The target was a universal stress protein from a Dehalococcoidia bacterium.

Target sequence: MAASSEQVFVVPLSTTPATLHALAVAGEAARHRRATILATYVVEVSREYPVDADLDMESRRGELVLRKAEQIATEGNFSIEADLLQARSAGRAILDEATRRGASVIVIGVPAADYGSLNLGRTAEYILRKAPCEVWLIREEGAPR

Starting minibinder sequence: RPVLALRATANGIIVRFTFSGGEEDEVEELDDEELEERVRELFEEASENLPEDLDPEEEFAFILDLARAAYKAILAAR

Folding the sequences together gives this model.
Amino acid sequence: MAASSEQVFVVPLSTTPATLHALAVAGEAARHRRATILATYVVEVSREYPVDADLDMESRRGELVLRKAEQIATEGNFSIEADLLQARSAGRAILDEATRRGASVIVIGVPAADYGSLNLGRTAEYILRKAPCEVWLIREEGAPR
Amino acid sequence: RPVLALRATANGIIVRFTFSGGEEDEVEELDDEELEERVRELFEEASENLPEDLDPEEEFAFILDLARAAYKAILAAR
């Protein structure tokens, strides 16, 4: 393990395209800071199951998202560390990961607003309430013109 | 406590909230008009680097909505 003053950015990922967009923006910004990017996908486990249940379909979905994240990193000439986590609450898991890794930034992708109003979602709101570090909110780029 | 900032990138504007452990970064409770004024100031500065294919008025409106939603969530924790 190398001792380093390198910053850590946590980028929570989901099947929502906004999170992969947020990863791309974070990668661009991180170059100027020499940051390690943790691309983290959390499988939320319903109370009906043990938290360590084998959720094969959900895990495969997460792995596909993480594979897309690796492609984005390659195309953007930055590196990521990909994590697949399983937890009762994605927001709590992301905060625990950020604390454990000493993250300096959590980067949240926000879907384009539907008609009338913007909803951040439970995970983003939880992170904003409790974050131990800087939070970036990055709106999803809509379809290109 | 959070300090609001904006940063332009090639892909749009990042809305940043910096949380510090110190009380020097106290965030005033801003009403809706005060928040809009703060966001407008930050946006005017950041938008100088906004990609030309983005509509500044649409970007400002979305960034303001984003800031409002985030501010509401942050203040609810108090």

All structures and effects described here are a structural model's predictions, plausible but not verified by experiment.

## Step 1: Asn11

With p.Asn11Tyr, the binder was predicted to rank above the starting design. Asn11, in a binder loop, had rested against the target's His21 alone. Tyrosine kept that contact and reached Val25 and Glu28 along the same helix, so its broad ring probably covered surface that the small amide had left exposed. This variant became the current lead.

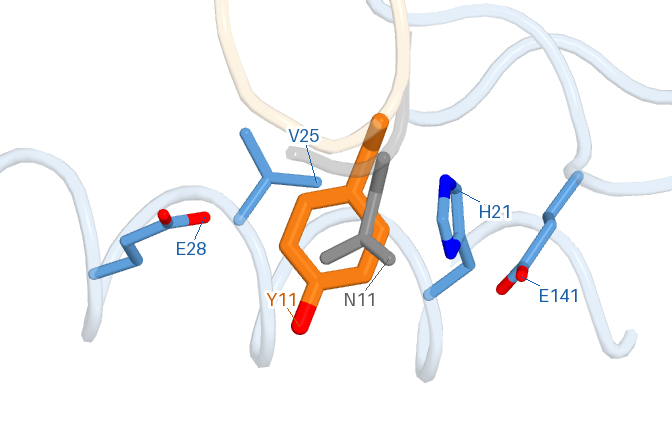
The p.Asn11Tyr replacement, with the old side chain in gray, the new one in orange, and target residues His21, Val25, Glu28 and Glu141 in blue. Here and below, any dashes link polar atoms that lie close in one sampled model; the text counts only contacts that most of the models share.

## Step 2: Thr18

With p.Thr18Val in place, predicted binding was about the same as for the current lead. On the binder's second strand, threonine had only grazed the target's Glu134. The similarly shaped valine sat more closely against it, and binder Phe19 gained contact with target Cys133. The added packing brought no evident benefit, and Thr18 stayed.

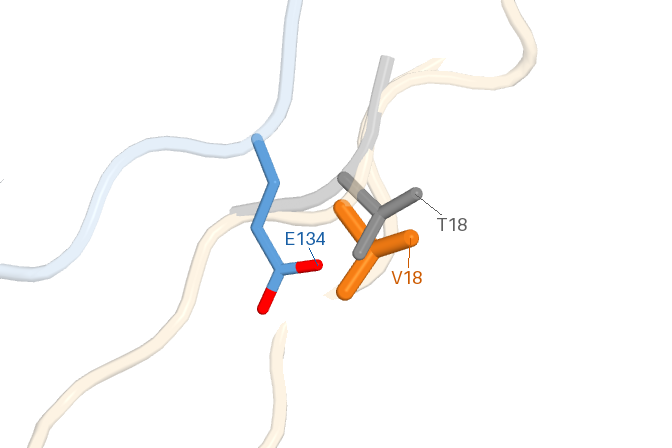
The p.Thr18Val replacement beside target Glu134.

## Step 3: Ala77

When p.Ala77Asp was introduced into the current lead, computed binding held steady. Ala77, at the end of the binder's second helix, had lain against target Arg129. An aspartate can pair with an arginine, but this one made only marginal contact and formed no salt bridge. The replacement was not kept.

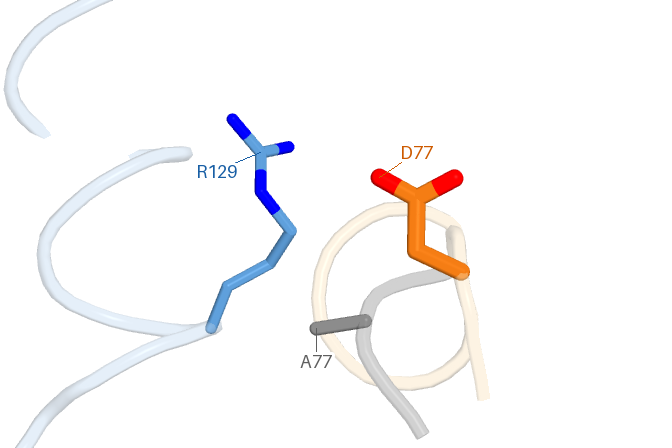
The p.Ala77Asp replacement beside target Arg129.

## Step 4: Ile13

The p.Ile13Met variant did essentially nothing to predicted binding. Although position 13 lay on the binder's second strand, neither isoleucine nor methionine made lasting contact with the target, which probably explained why exchanging these hydrophobic side chains mattered so little. The current lead was unchanged.

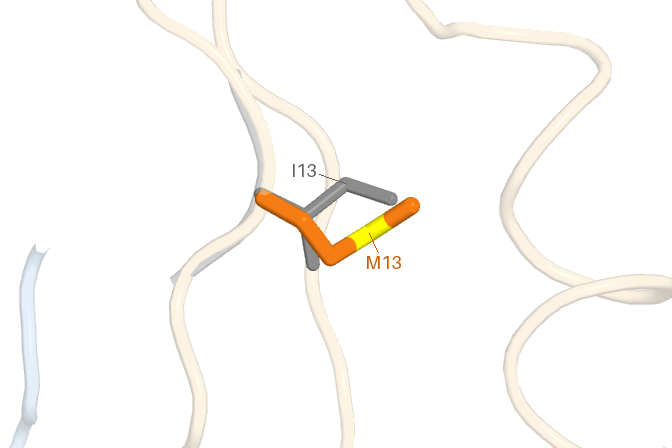
The p.Ile13Met replacement, with no target residue near enough to be drawn.

## Step 5: Tyr11 and Ile14

In silico, p.Tyr11Ala/p.Ile14Val was expected to lower affinity for the target. In the binder's loop, Ala11 lost target Glu28 and merely brushed His21 and Val25. On the second strand, Val14 still met target Trp136 and Ile138 but fell short of Val25. Both replacements withdrew packing from the same target helix, so this step could not divide the loss between them. Neither was retained.

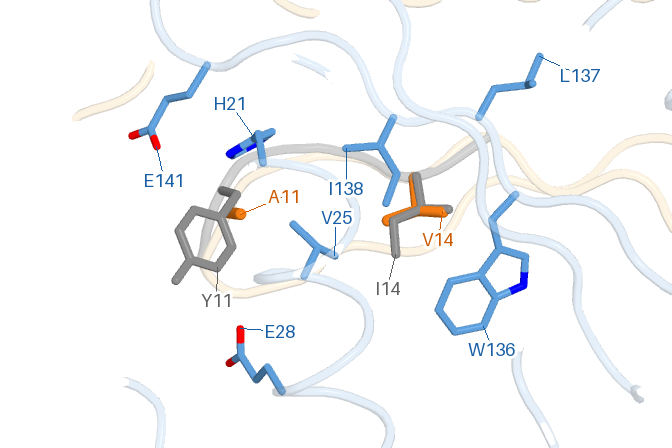
The p.Tyr11Ala/p.Ile14Val replacements among target residues including His21, Val25, Glu28, Trp136 and Ile138.

## Step 6: Glu59

With p.Glu59Ala, the binder was predicted to rank below the current lead. Glu59, on the binder's second helix, had formed a salt bridge with target Arg139, whereas alanine made no persistent contact. A new hydrogen bond from the backbone of binder Tyr11 to target His21 did not make up the difference. The charge pair therefore appeared useful, and Glu59 stayed.

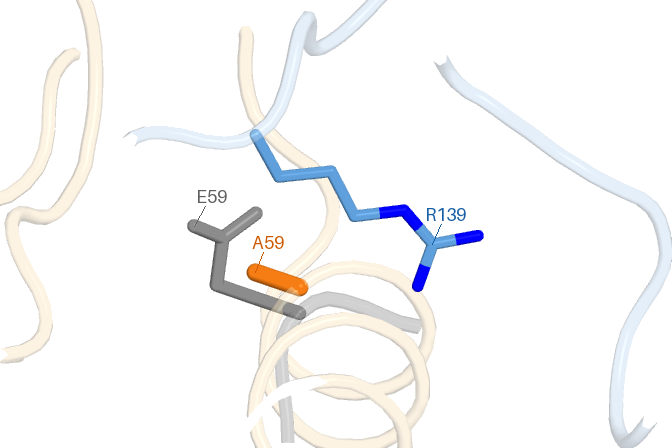
The p.Glu59Ala replacement beside target Arg139.

## Step 7: Asp65

With p.Asp65Pro in place, modelled binding was far stronger than for the current lead. Asp65, in the binder's second helix, had leaned on target Leu118, which proline scarcely reached. The gains appeared elsewhere, as binder Tyr11, Val15 and Phe62 picked up packing against target Ala24, Leu137 and Gly142, respectively.

Proline restricts the backbone and lacks an amide hydrogen, so it often disrupts helices. Here it may have adjusted how the helix sat, while also removing a charge from beside a hydrophobic residue; its own contacts did not explain the gain. The variant became the current lead.

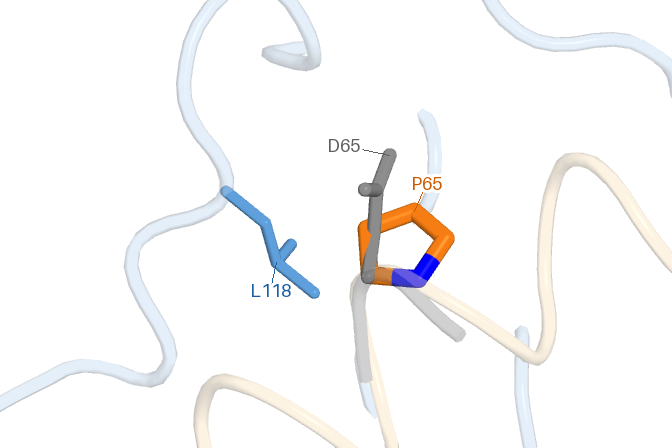
The p.Asp65Pro replacement beside target Leu118.

## Step 8: Ile14

When p.Ile14Val alone was introduced into the current lead, predicted binding declined. As in step 5, valine preserved the contacts with target Trp136 and Ile138 but lost Val25. The binder's terminal Arg78 also lost a hydrogen bond to the backbone of target Ala131. Isoleucine's extra carbon seemed to let it span the target's strand and the adjoining helix, and Ile14 was kept.

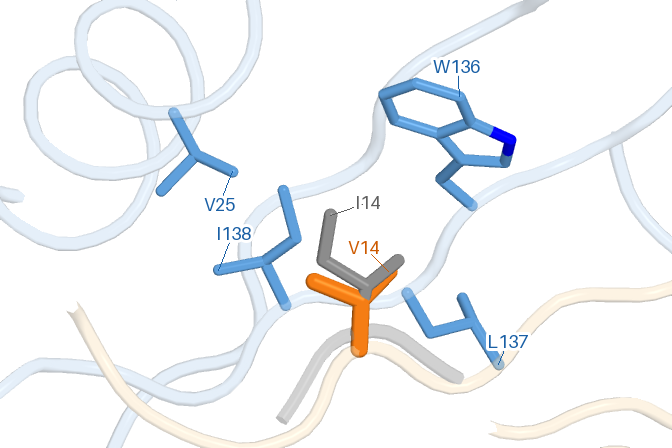
The p.Ile14Val replacement with target Val25, Trp136, Leu137 and Ile138.

## Step 9: Phe17 and Pro65

Relative to the current lead, the p.Phe17Trp/p.Pro65Leu variant greatly reduced computed binding. On the binder's second strand, Trp17 maintained the backbone hydrogen bond with target Val135, but its larger ring lay against Leu128 instead of Leu137. Leu65, like proline, hardly met target Leu118. Binder Arg78 lost its hydrogen bonds to the target backbone at Leu128, Arg129 and Ala131. Added bulk, removal of the proline or both could have shifted the binder's helix, and the pair was discarded.

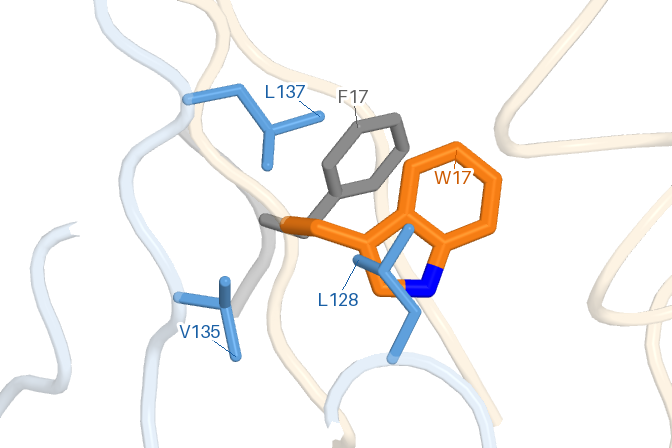
The p.Phe17Trp replacement with target Leu128, Val135 and Leu137.

## Step 10: Glu57 and Ala73

In silico, p.Glu57Asp/p.Ala73Val was expected to raise affinity. Both positions lay on the binder's second helix. Residue 57 had no stable target contact in either form, while residue 73 rested on target Glu125 before and after. Valine may have filled that space more fully, but the contact partner was unchanged and neither replacement was tried alone. Both were carried forward into the current lead.

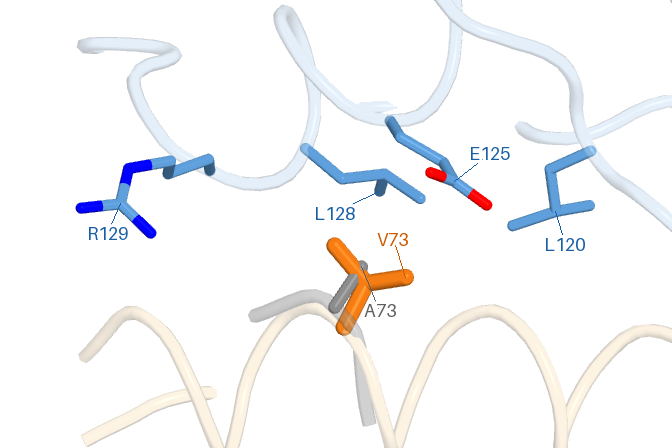
The p.Ala73Val replacement with target Leu120, Glu125, Leu128 and Arg129.

## Step 11: Ala10 and Ala70

With p.Ala10Lys/p.Ala70Tyr, the binder was predicted to rank far below the current lead. Ala10, in a binder loop, had lightly touched target Glu28, and Ala70, on the second helix, had sat just within reach of target Leu120, Leu128 and Leu137. The variant could not be placed reliably on the target, leaving its contacts unknown. Tyrosine may have been too large for the space, although the lysine could also have contributed. Both alanines stayed.

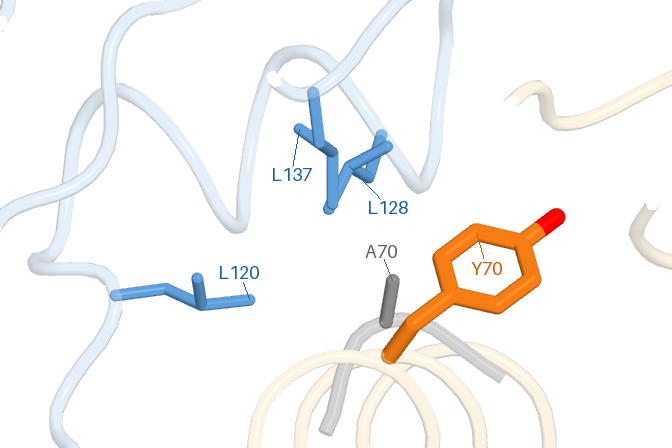
The p.Ala70Tyr replacement with target Leu120, Leu128 and Leu137.

## Step 12: Pro65 and Arg78

With p.Pro65Gly/p.Arg78Met in place, predicted binding was far weaker. In the current lead, binder Pro65 now rested against target Tyr115, whereas glycine only skimmed Leu118. Binder Arg78 had lain along target Lys130 and hydrogen-bonded to the backbone of Leu128, Arg129 and Ala131; methionine kept none of this.

Arginine suits the exposed carbonyl oxygens at the end of a helix, to which methionine's side chain cannot donate hydrogen bonds. Flexible glycine may also have loosened the binder's helix, so the loss could not be assigned to one replacement. Neither was adopted.

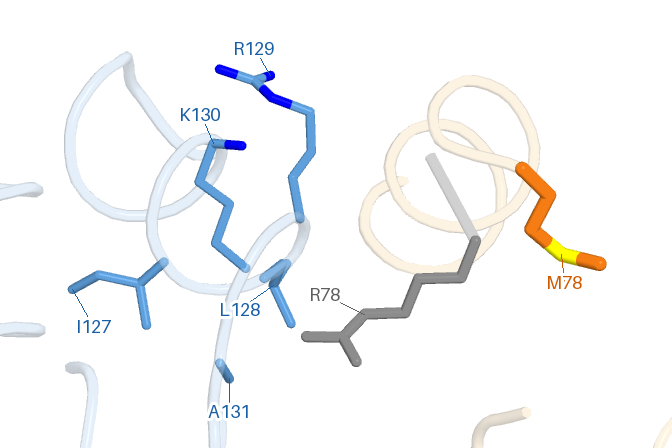
The p.Arg78Met replacement beside target residues Ile127 to Ala131.

## Step 13: Tyr11 and Leu66

When p.Tyr11Leu/p.Leu66Phe was introduced, modelled binding declined sharply. Binder Leu11 retained target Ala24 and Val25 but lost His21 and Glu28, the two ends of the patch that tyrosine had covered. On the second helix, Phe66 still met target Val110 and Arg139 but exchanged Leu137 for Leu120. Binder Val15 also lost its packing against target Leu137, and Phe62 parted from target Tyr115 and Ala143. Hydrophobic character alone apparently did not preserve the fit at one or both sites, and the current lead stood.

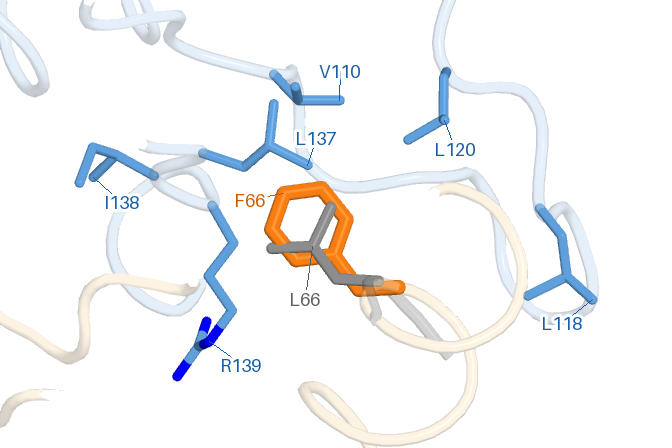
The p.Leu66Phe replacement among target residues including Val110, Leu120, Leu137 and Arg139.

## Step 14: Arg7 and Thr9

The p.Arg7Val/p.Thr9Arg variant greatly reduced predicted binding. On the binder's first strand, Val7 removed a positive charge from near target Arg33 and made no lasting contact itself. Arg9, replacing a threonine that had brushed target Val25 and Glu28, put a positive charge back beside Arg33.

Binder Val15 lost its packing against target Leu137, and binder Arg78 lost hydrogen bonds to target Leu128 and Arg129. Repulsion or crowding at position 9 was a plausible cause, though it was not tested separately. The pair was set aside.

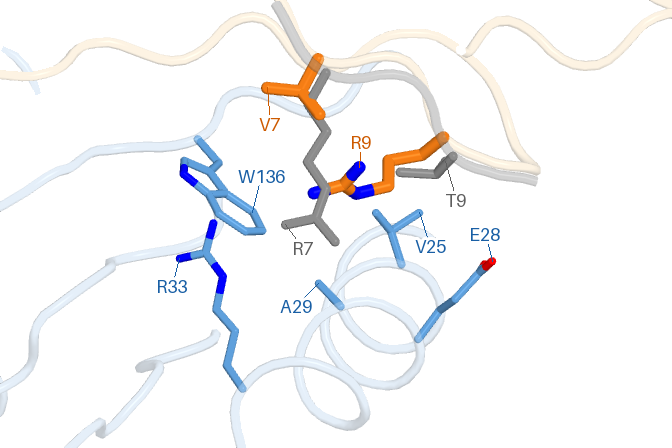
The p.Arg7Val/p.Thr9Arg replacements with target Val25, Glu28, Ala29, Arg33 and Trp136.

## Step 15: Pro65

In silico, p.Pro65Glu was expected to lower affinity. Glutamate lay against target Leu118 and hydrogen-bonded to its backbone, but gave up proline's contact with Tyr115. Binder Phe62 lost target Tyr115 and Ala143, and binder Val15 lost its packing against target Leu137. The new hydrogen bond seemed to be outweighed by these wider losses. This agreed with step 7, where proline had also outperformed an acidic residue, and Pro65 stayed.

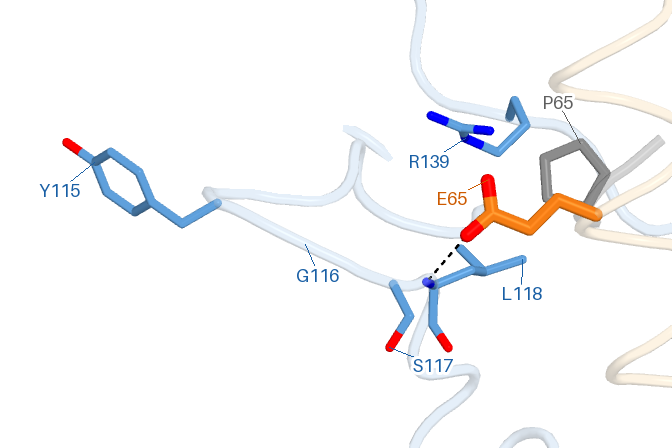
The p.Pro65Glu replacement with target residues Tyr115 to Leu118 and Arg139.

## Step 16: Ala70 and Arg78

With p.Ala70Leu/p.Arg78Thr, the binder was predicted to rank far below the current lead. No dependable bound arrangement emerged, so new contacts could not be assessed. The same had happened in step 11, which also enlarged binder Ala70, suggesting little room against target Leu120, Leu128 and Leu137. Threonine was also probably too short to reproduce the hydrogen bonds of binder Arg78. Neither replacement was kept.

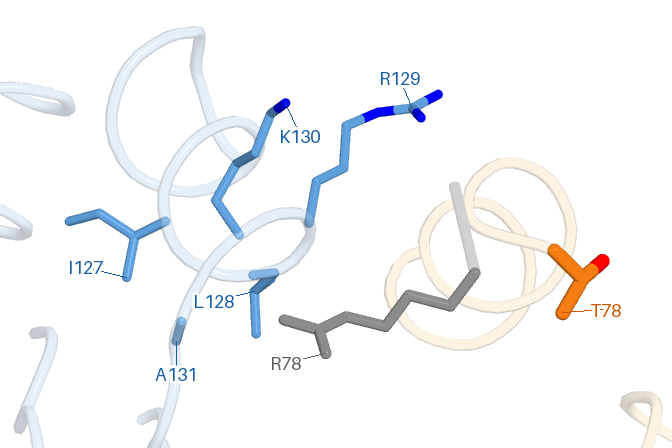
The p.Arg78Thr replacement beside target residues Ile127 to Ala131.

## The final design

The best design was the lead from step 10, p.Asn11Tyr/p.Glu57Asp/p.Asp65Pro/p.Ala73Val. It was predicted to rank far above the starting binder, and its interface was modelled with confidence.

Final sequence: RPVLALRATAYGIIVRFTFSGGEEDEVEELDDEELEERVRELFEEASENLPEDLDPDEEFAFILPLARAAYKVILAAR

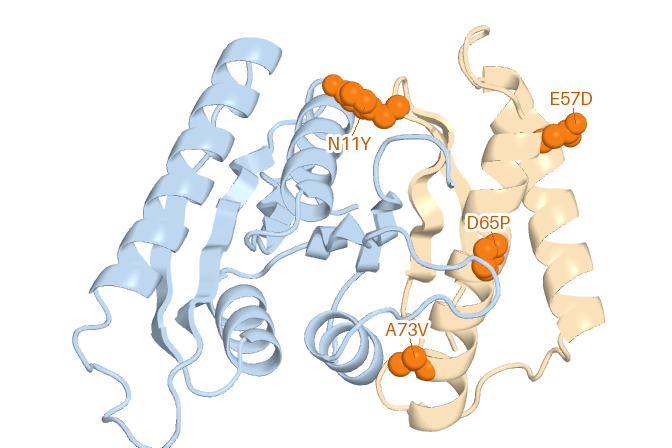
The final complex, with the target in pale blue, the binder in pale orange, and side chains that differ from the start as orange spheres.

The predictions favored a binder whose second strand paired with the target's strand, through backbone hydrogen bonds from binder Val15 and Phe17 to target Leu137 and Val135, with a salt bridge from binder Arg16 to target Glu134 alongside. Single replacements supported a broad aromatic residue, tyrosine, at position 11 to cover the target helix from His21 to Glu28, and isoleucine at 14 to reach target Val25 as well as Trp136 and Ile138. They also supported glutamate at 59 opposite target Arg139, and proline rather than an acidic residue at 65.

Elsewhere on the binder's second helix, Phe62 covered target Tyr115 and Gly142 to Pro144, while Ile74 met target Leu128. Paired replacements, which gave less certain evidence, favored phenylalanine at 17, leucine at 66, a small alanine at 70, valine at 73, and arginine at 78 to hydrogen-bond to the target backbone. The predictions argued against shortening the side chains at 11 and 14 or removing the charge at 59 and, more tentatively, against adding bulk at 17, 66 or 70, giving up Arg78, or moving a positive charge to position 9 near target Arg33.